The starting design is a 72-residue minibinder that lays its second helix across the strands of a cytidine deaminase from Actinomycetes.

Target: MESGFPAAEGFPGAAAMLLADDTVLVGTAPEVLNAGVELCHETEPFCAAYRMGQRLVASICLARHPDGRYLVLNPCGVCRERLAIQGPGVMVAVAHPDDPTTPTWKRLKDVHLDYWVTPAE

Starting design: HSNMSLKEALAKLKAIKEKATSPEVGLAAIFAFGSYVIRQGEEDYDSLSDEEKATYDEIEDFIDDYYNANAQ

Predicted complex (target, then binder):
């Protein structure tokens, strides 16, 4: 393995989304020179699902820790906002509280509290 | 829709592994599909047949083995 030079340090991680027809879409964050144009790993599958006219059922994001583990990332505020159109019941993976390498699946409504759009449920 | 059988789910996990272009992409896809299936099955495990339980356990082992093979 090469040493960790900046040019070799793309954002190592991936996202995946499960569609209602059991299709799995994946995404990575493209390497860029200017951080102001970075896209998150979830952008690619989110956009592809929209183009395909498919409903998202579940979403997960992982990042590689320097120690070689892959850790489950809790969805950030931007990612939670993107998923909101799918409805309050879409499943999102968060890190298990005792083990960040293990996903815990929660409904979006349970991690995106007091959202300005009132759920129809 | 379709309720995918556990055997069909295991076959799909193996296909995801074979087509993965990198460890992180493969693991994200394996978790999105397999970890979600496992989460759904935990609530109904006792109602599974012995053969279904064995397949469920094989799925769980497959996911763990995949993670361990690709994480350092």
């Amino acid at each position: 393995m090469e040493s960790g030079f900046p040019a070799a340090e793309g954002f190592p991680g991936a996202a995946a989304m499960l569609l209602a027809d059991d299709t799995v879409l994946v995404g990575t964050a493209p390497e860029v020179l200017n951080a102001g144009v970075e896209l998150c790993h979830e952008t690619e599958p989110f956009c592809a699902a929209y183009r395909m006219g498919q409903r998202l059922v579940a979403s997960i994001c992982l990042a590689r820790h320097p120690d070689g583990r892959y850790l489950v990332l809790n969805p950030c505020g931007v990612c939670r906002e993107r998923l909101a159109i799918q409805g309050p019941g879409v499943m999102v993976a968060v890190a298990h509280p005792d083990d960040p390498t293990t996903p815990t699946w929660k409904r979006l409504k349970d991690v995106h509290l007091d959202y300005w759009v009132t759920p129809a449920e | 829709h379709s309720n995918m059988s556990l055997k069909e789910a295991l076959a799909k996990l193996k296909a995801i592994k074979e087509k993965a272009t990198s460890p992180e992409v493969g693991l994200a896809a394996i978790f999105a599909f397999g970890s979600y299936v496992i989460r759904q099955g935990e609530e109904d495990y006792d109602s599974l047949s012995d053969e279904e339980k064995a397949t469920y356990d094989e799925i769980e082992d497959f996911i763990d083995d995949y993670y361990n093979a690709n994480a350092q």

Along that helix, the binder's Leu27, Ala28 and Phe31 gather around the target's Leu62, while Ser35, Tyr36 and Arg39 meet the target's Trp105. From the flanking helices, Lys12 and Tyr67 hydrogen-bond to the backbone of the target's Asp22 and Tyr70, respectively. Every structure and binding effect here comes from computation, not experiment.

What happens with Y36M and R39Y? Tyr36 rests on the target's Leu18, Ala58, Met91 and Trp105, and Arg39 on Trp105. The variant scores above the start and becomes the working design. Met36 loses the target's Ala58, but Tyr39 adds Met91, so a ring may suit this hydrophobic patch better than a charge does.

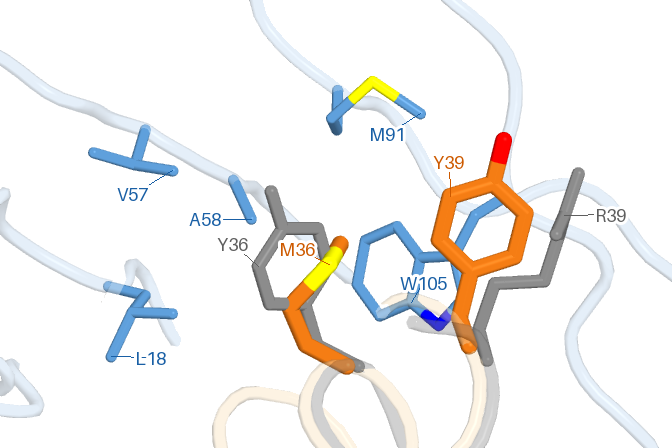
Y36M and R39Y beside the target's Leu18, Met91 and Trp105, with old side chains gray, new ones orange and target residues blue. Here and below, any dashes link polar atoms that lie close in one sampled model; a bond that most other predictions lack is treated as absent in the text.

How do P23V and A29K fare? Pro23 grazes the target's Tyr70, and Ala29 its Ala16, Val24 and Val26. Predicted affinity is lower. Val23 packs on the target's Tyr70 and Lys29 on both valines, but a charge against nonpolar side chains may cost more than the contact earns.

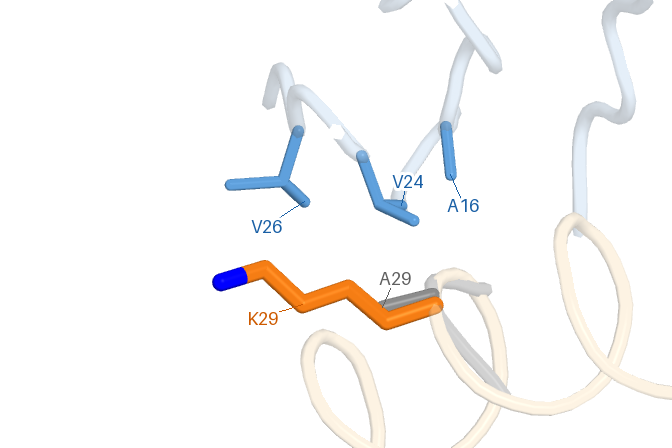
A29K near the target's Ala16, Val24 and Val26.

What about P23G with L27V? Both old residues touch the target's Tyr70, Pro23 only lightly, and Leu27 also meets its Leu62. This pair is far inferior by the score, and no reliable pose emerges. Valine may fail to reach both partners, and glycine may loosen the helix.

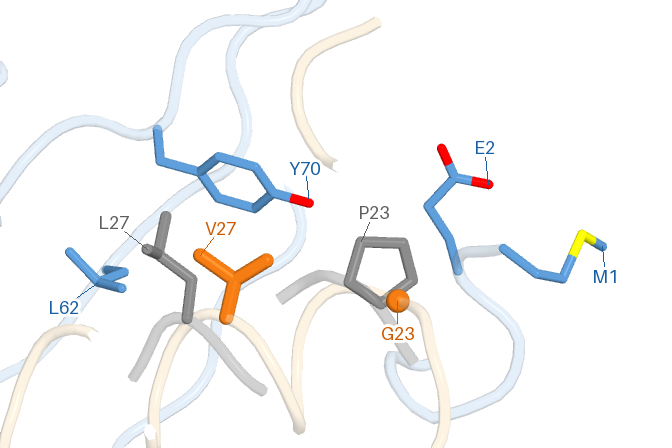
L27V and P23G with the target's Leu62 and Tyr70.

What do two hydroxyls, F31Y and F33Y, do? Phe31 lies on the target's Ile60, Leu62 and Pro103, and Phe33 on its Asp22. The score is about level, so the working design stands. Tyr31 adds the target's Val72 and a hydrogen bond to the Thr101 backbone, and Tyr33 adds Val24. These contacts do not explain the flat result.

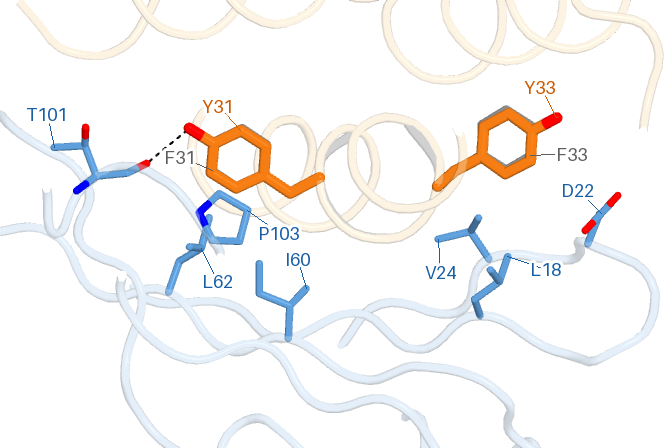
F31Y and F33Y among the target's Asp22, Val24, Ile60 and Thr101.

Where do L27W and A29E lead? Leu27 bridges the target's Leu62 and Tyr70, while Ala29 skims the strands. By the model, this variant is far less likely to bind. Trp27 keeps only the target's Tyr70, and Glu29 meets Val26 and Thr28. The broken bridge and a poorly solvated carboxylate are both plausible causes.

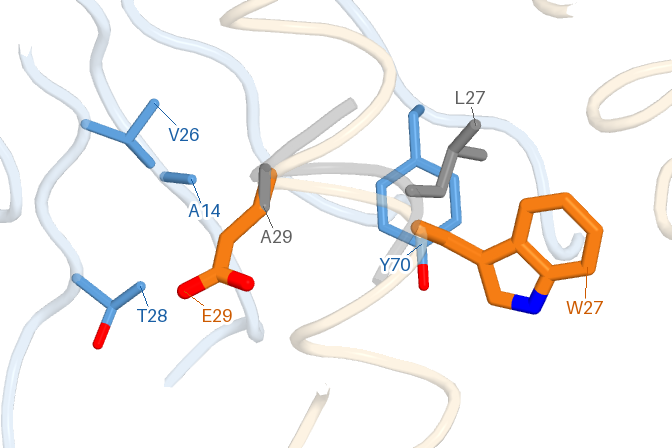
A29E and L27W by the target's Val26, Thr28 and Tyr70, with the old binder overlaid on the new pose.

How does the interface respond to V25Y and F33H? Val25 sits against the target's Val26, and Phe33 against its Asp22. The variant scores far below the working design. The model cannot place it with confidence; perhaps a rigid ring is hard to fit at 25, though histidine may share the blame.

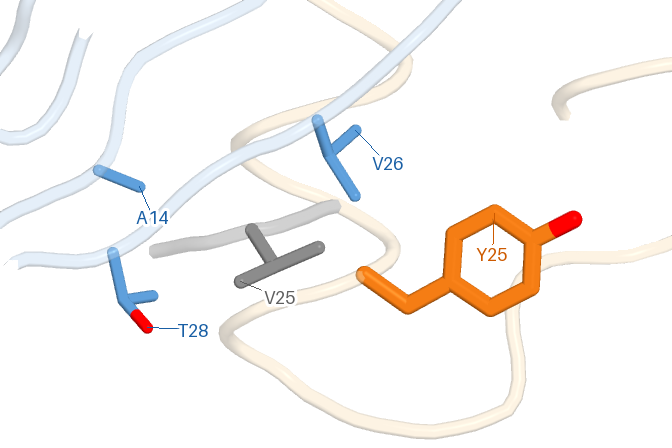
V25Y, overlaid on the earlier pose, near the target's Ala14, Val26 and Thr28.

What comes of combining L27E, M36G and Y67H? Leu27 touches the target's Leu62 and Tyr70, Met36 its Leu18, Met91 and Trp105, and Tyr67 its Tyr70 and Thr101. Predicted affinity is much lower, with no dependable pose. Charging one hydrophobic anchor and removing another probably weakens both ends of the helix.

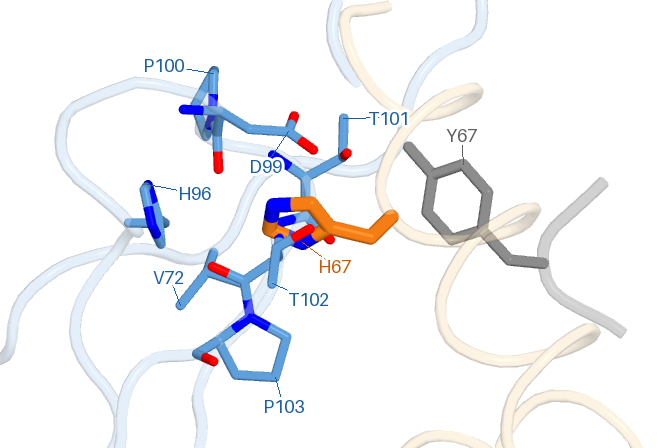
Y67H, overlaid on the earlier pose, near the target's Thr101, Thr102 and Pro103.

And A28I, A29P and Y39F? Ala28 nestles against the target's Ala14, Ala15 and Leu62, Ala29 brushes its Ala16, Val24 and Val26, and Tyr39 covers its Met91 and Trp105. The score falls far below the working design's, and the placement is uncertain. Isoleucine may crowd the strands, while proline, lacking a backbone NH, likely disrupts the helix.

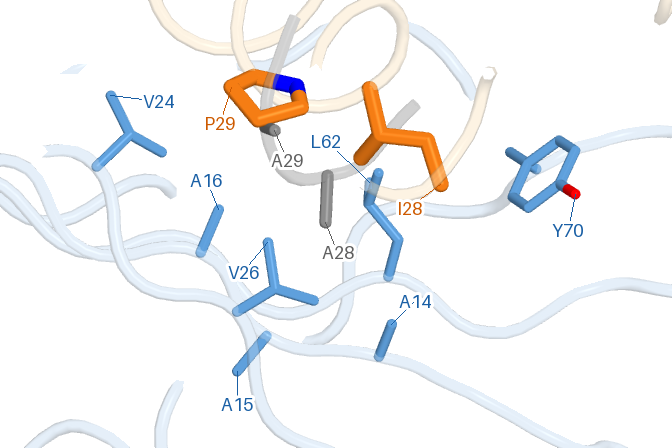
A28I and A29P with the target's Ala14, Ala15, Val26 and Leu62.

How do F33W and Y39L compare? Phe33 contacts the target's Asp22, and Tyr39 its Met91 and Trp105. This variant is inferior by the score. Trp33 gains the target's Leu18, but Leu39 loses Met91, and the binder's Met4 and Lys12 stop packing on Asp22. Either loss could matter.

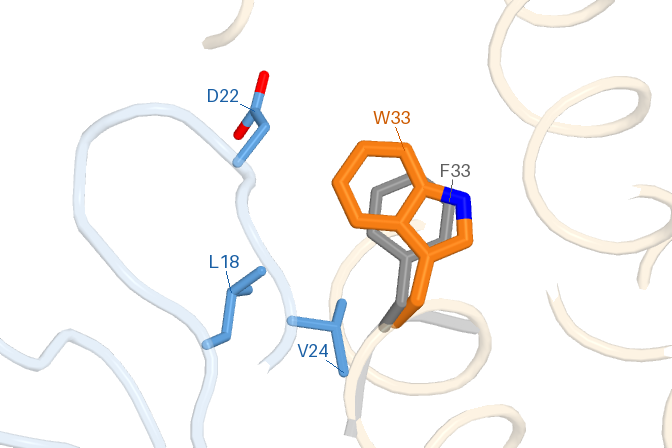
F33W beside the target's Leu18, Asp22 and Val24.

What follows from K12A, P23K and M36L? Lys12 bonds to the target's Asp22 backbone, Pro23 just reaches its Tyr70, and Met36 rests on its Leu18, Met91 and Trp105. The model finds binding far less likely and settles on no convincing pose. Losing the lysine's hydrogen bond may contribute, but the three mutations cannot be separated.

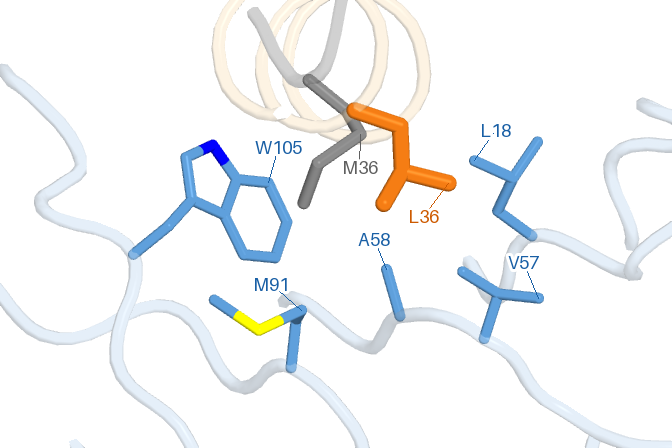
M36L, overlaid on the earlier pose, among the target's Leu18, Met91 and Trp105.

What should we expect of M4I, Y39L and Y67H? Met4 leans on the target's Asp22, Tyr39 on its Met91 and Trp105, and Tyr67 on its Tyr70 and Thr101. Predicted affinity is essentially unchanged, and the working design stays. Ile4 and Leu39 lose some contact, while His67 hydrogen-bonds to the target's Thr101 and packs on Thr102, possibly compensating. So neither Y39L nor Y67H is necessarily harmful, despite their earlier rounds.

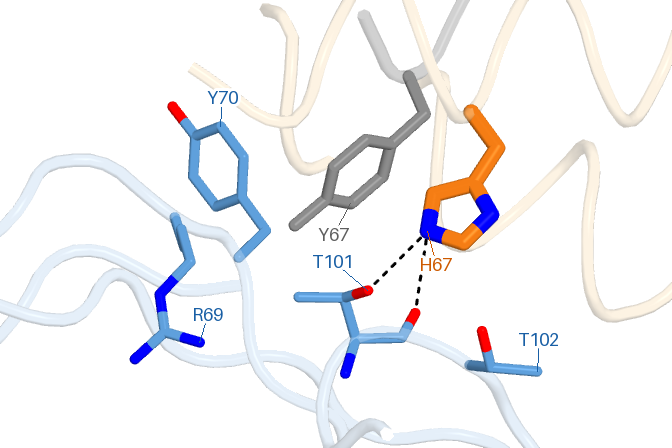
Y67H with the target's Tyr70, Thr101 and Thr102.

What is the effect of A28P and A29Y? Ala28 fits against the target's Ala14, Ala15 and Leu62, and Ala29 lightly meets its Ala16, Val24 and Val26. The pair scores far lower and yields no trustworthy pose. Proline probably distorts the helix, and tyrosine may lack room.

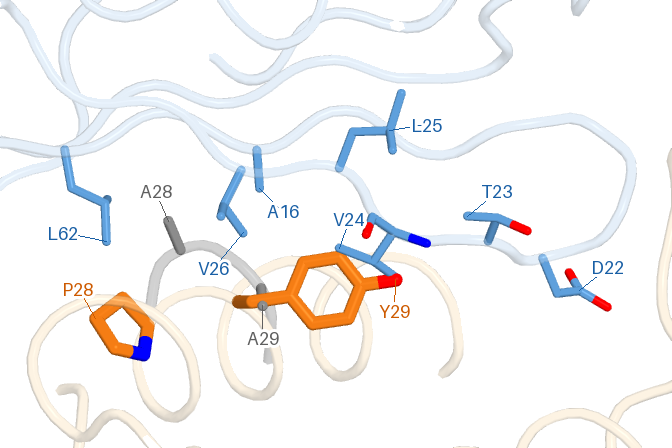
A28P and A29Y, overlaid on the earlier pose, by the target's Ala16, Val24, Val26 and Leu62.

How do F31Y, F33L and M36Y work together? Phe31 touches the target's Ile60, Leu62 and Pro103, Phe33 its Asp22, and Met36 its Leu18, Met91 and Trp105. Superior by the score, this becomes the working design. Tyr31 again adds the target's Val72 and the Thr101 backbone bond, the restored Tyr36 adds Val57 and Ala58, and Leu33 makes only glancing contact. Broader ring packing may explain the gain, though no single mutation is isolated.

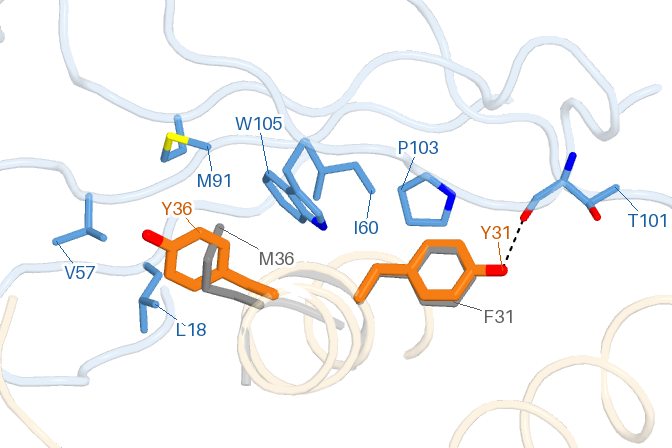
F31Y and M36Y among the target's Val57, Ile60, Thr101 and Trp105.

What do V25E and G41L bring? Val25 packs on the target's Val26, and Gly41 has no lasting contact. The variant is about as likely to bind, by the model, and is not kept. Glu25 spreads over the target's Ala14, Val26 and Thr28, perhaps leaving its charge in water, while Leu41 stays off the interface.

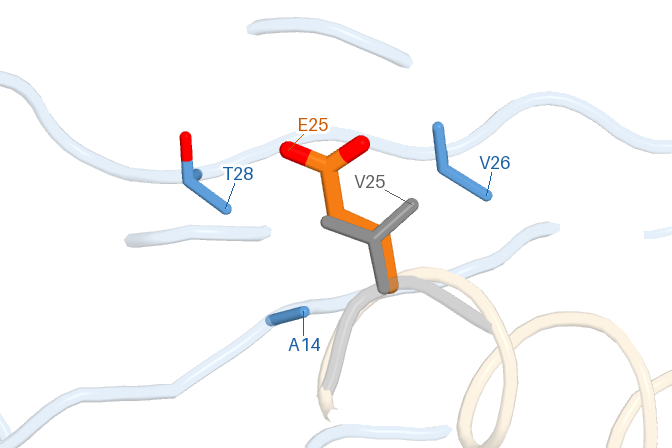
V25E beside the target's Ala14, Val26 and Thr28.

How do E24Q and A28M turn out? Glu24 touches the target's Pro12, Ala14 and Tyr70, and Ala28 its Ala14, Ala15 and Leu62. Predicted affinity is far lower. Gln24 trades the target's Pro12 and Ala14 for Phe5, and Met28 adds Val26. Meanwhile Leu27 loses the target's Leu62 and Tyr31 its Ile60, suggesting that methionine props the helix away.

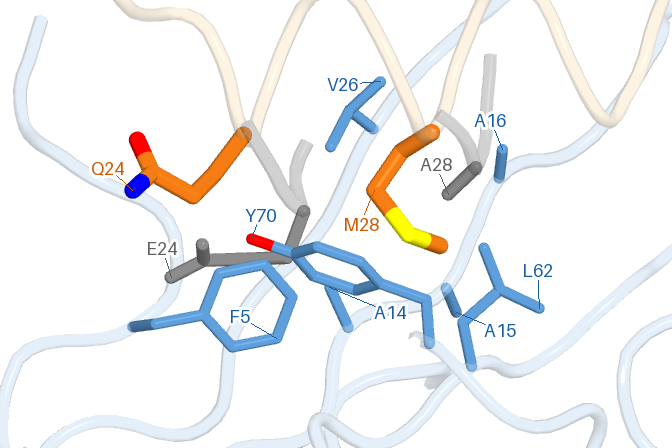
A28M and E24Q with the target's Phe5, Ala14, Val26 and Leu62.

What happens with two tryptophans, L27W and A28W? Both old residues touch the target's Leu62, with Leu27 also on its Tyr70 and Ala28 on its Ala14 and Ala15. The variant scores far below the working design. The pose shifts, Trp27 retains only the target's Tyr70, and Trp28 meets Ala14, Val26, Thr28 and Tyr70. Neither reaches Leu62, probably because the rings cannot fit there.

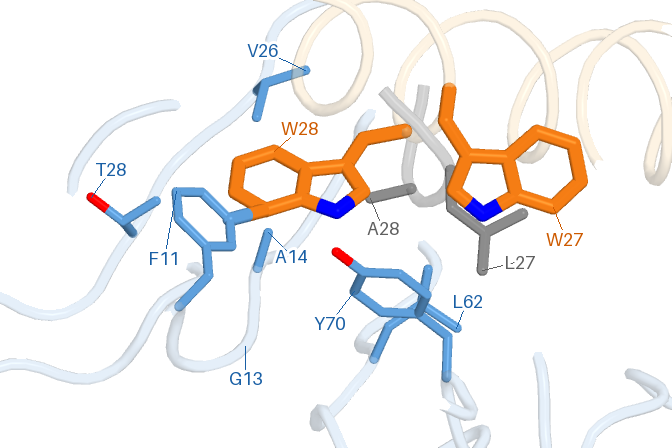
A28W and L27W near the target's Ala14, Val26, Leu62 and Tyr70.

The best design overall comes from round thirteen. It carries F31Y, F33L and R39Y, with Tyr36 restored, and scores far above the start with a confidently modelled interface.

Final design: HSNMSLKEALAKLKAIKEKATSPEVGLAAIYALGSYVIYQGEEDYDSLSDEEKATYDEIEDFIDDYYNANAQ

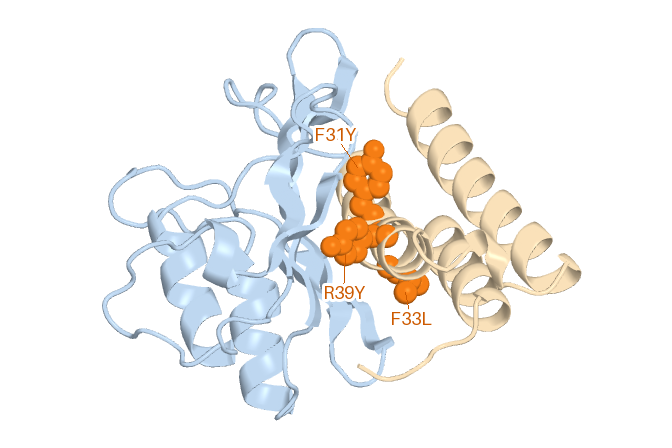
The final complex, with the target pale blue, the binder pale orange and side chains that differ from the start as orange spheres.

For this target, the predictions favor a helix lying close against the strands, with leucine at binder position 27 bridging the target's Leu62 and Tyr70, and alanines at 28 and 29. Every variant altering those positions scores lower, although each carries other mutations too. Rings belong farther along: tyrosine at 31 between the target's Ile60 and Thr101, and tyrosines at 36 and 39 over its Met91 and Trp105, with Ser35 hydrogen-bonding to that tryptophan.

At the edges, the predictions support keeping Lys12 against the target's Asp22, a modest leucine at 33, and tyrosine or possibly histidine at 67 near the target's Thr101. They argue against bulk or charge at binder positions 27 to 29, and against proline or glycine replacing residues in the middle of the contact helix.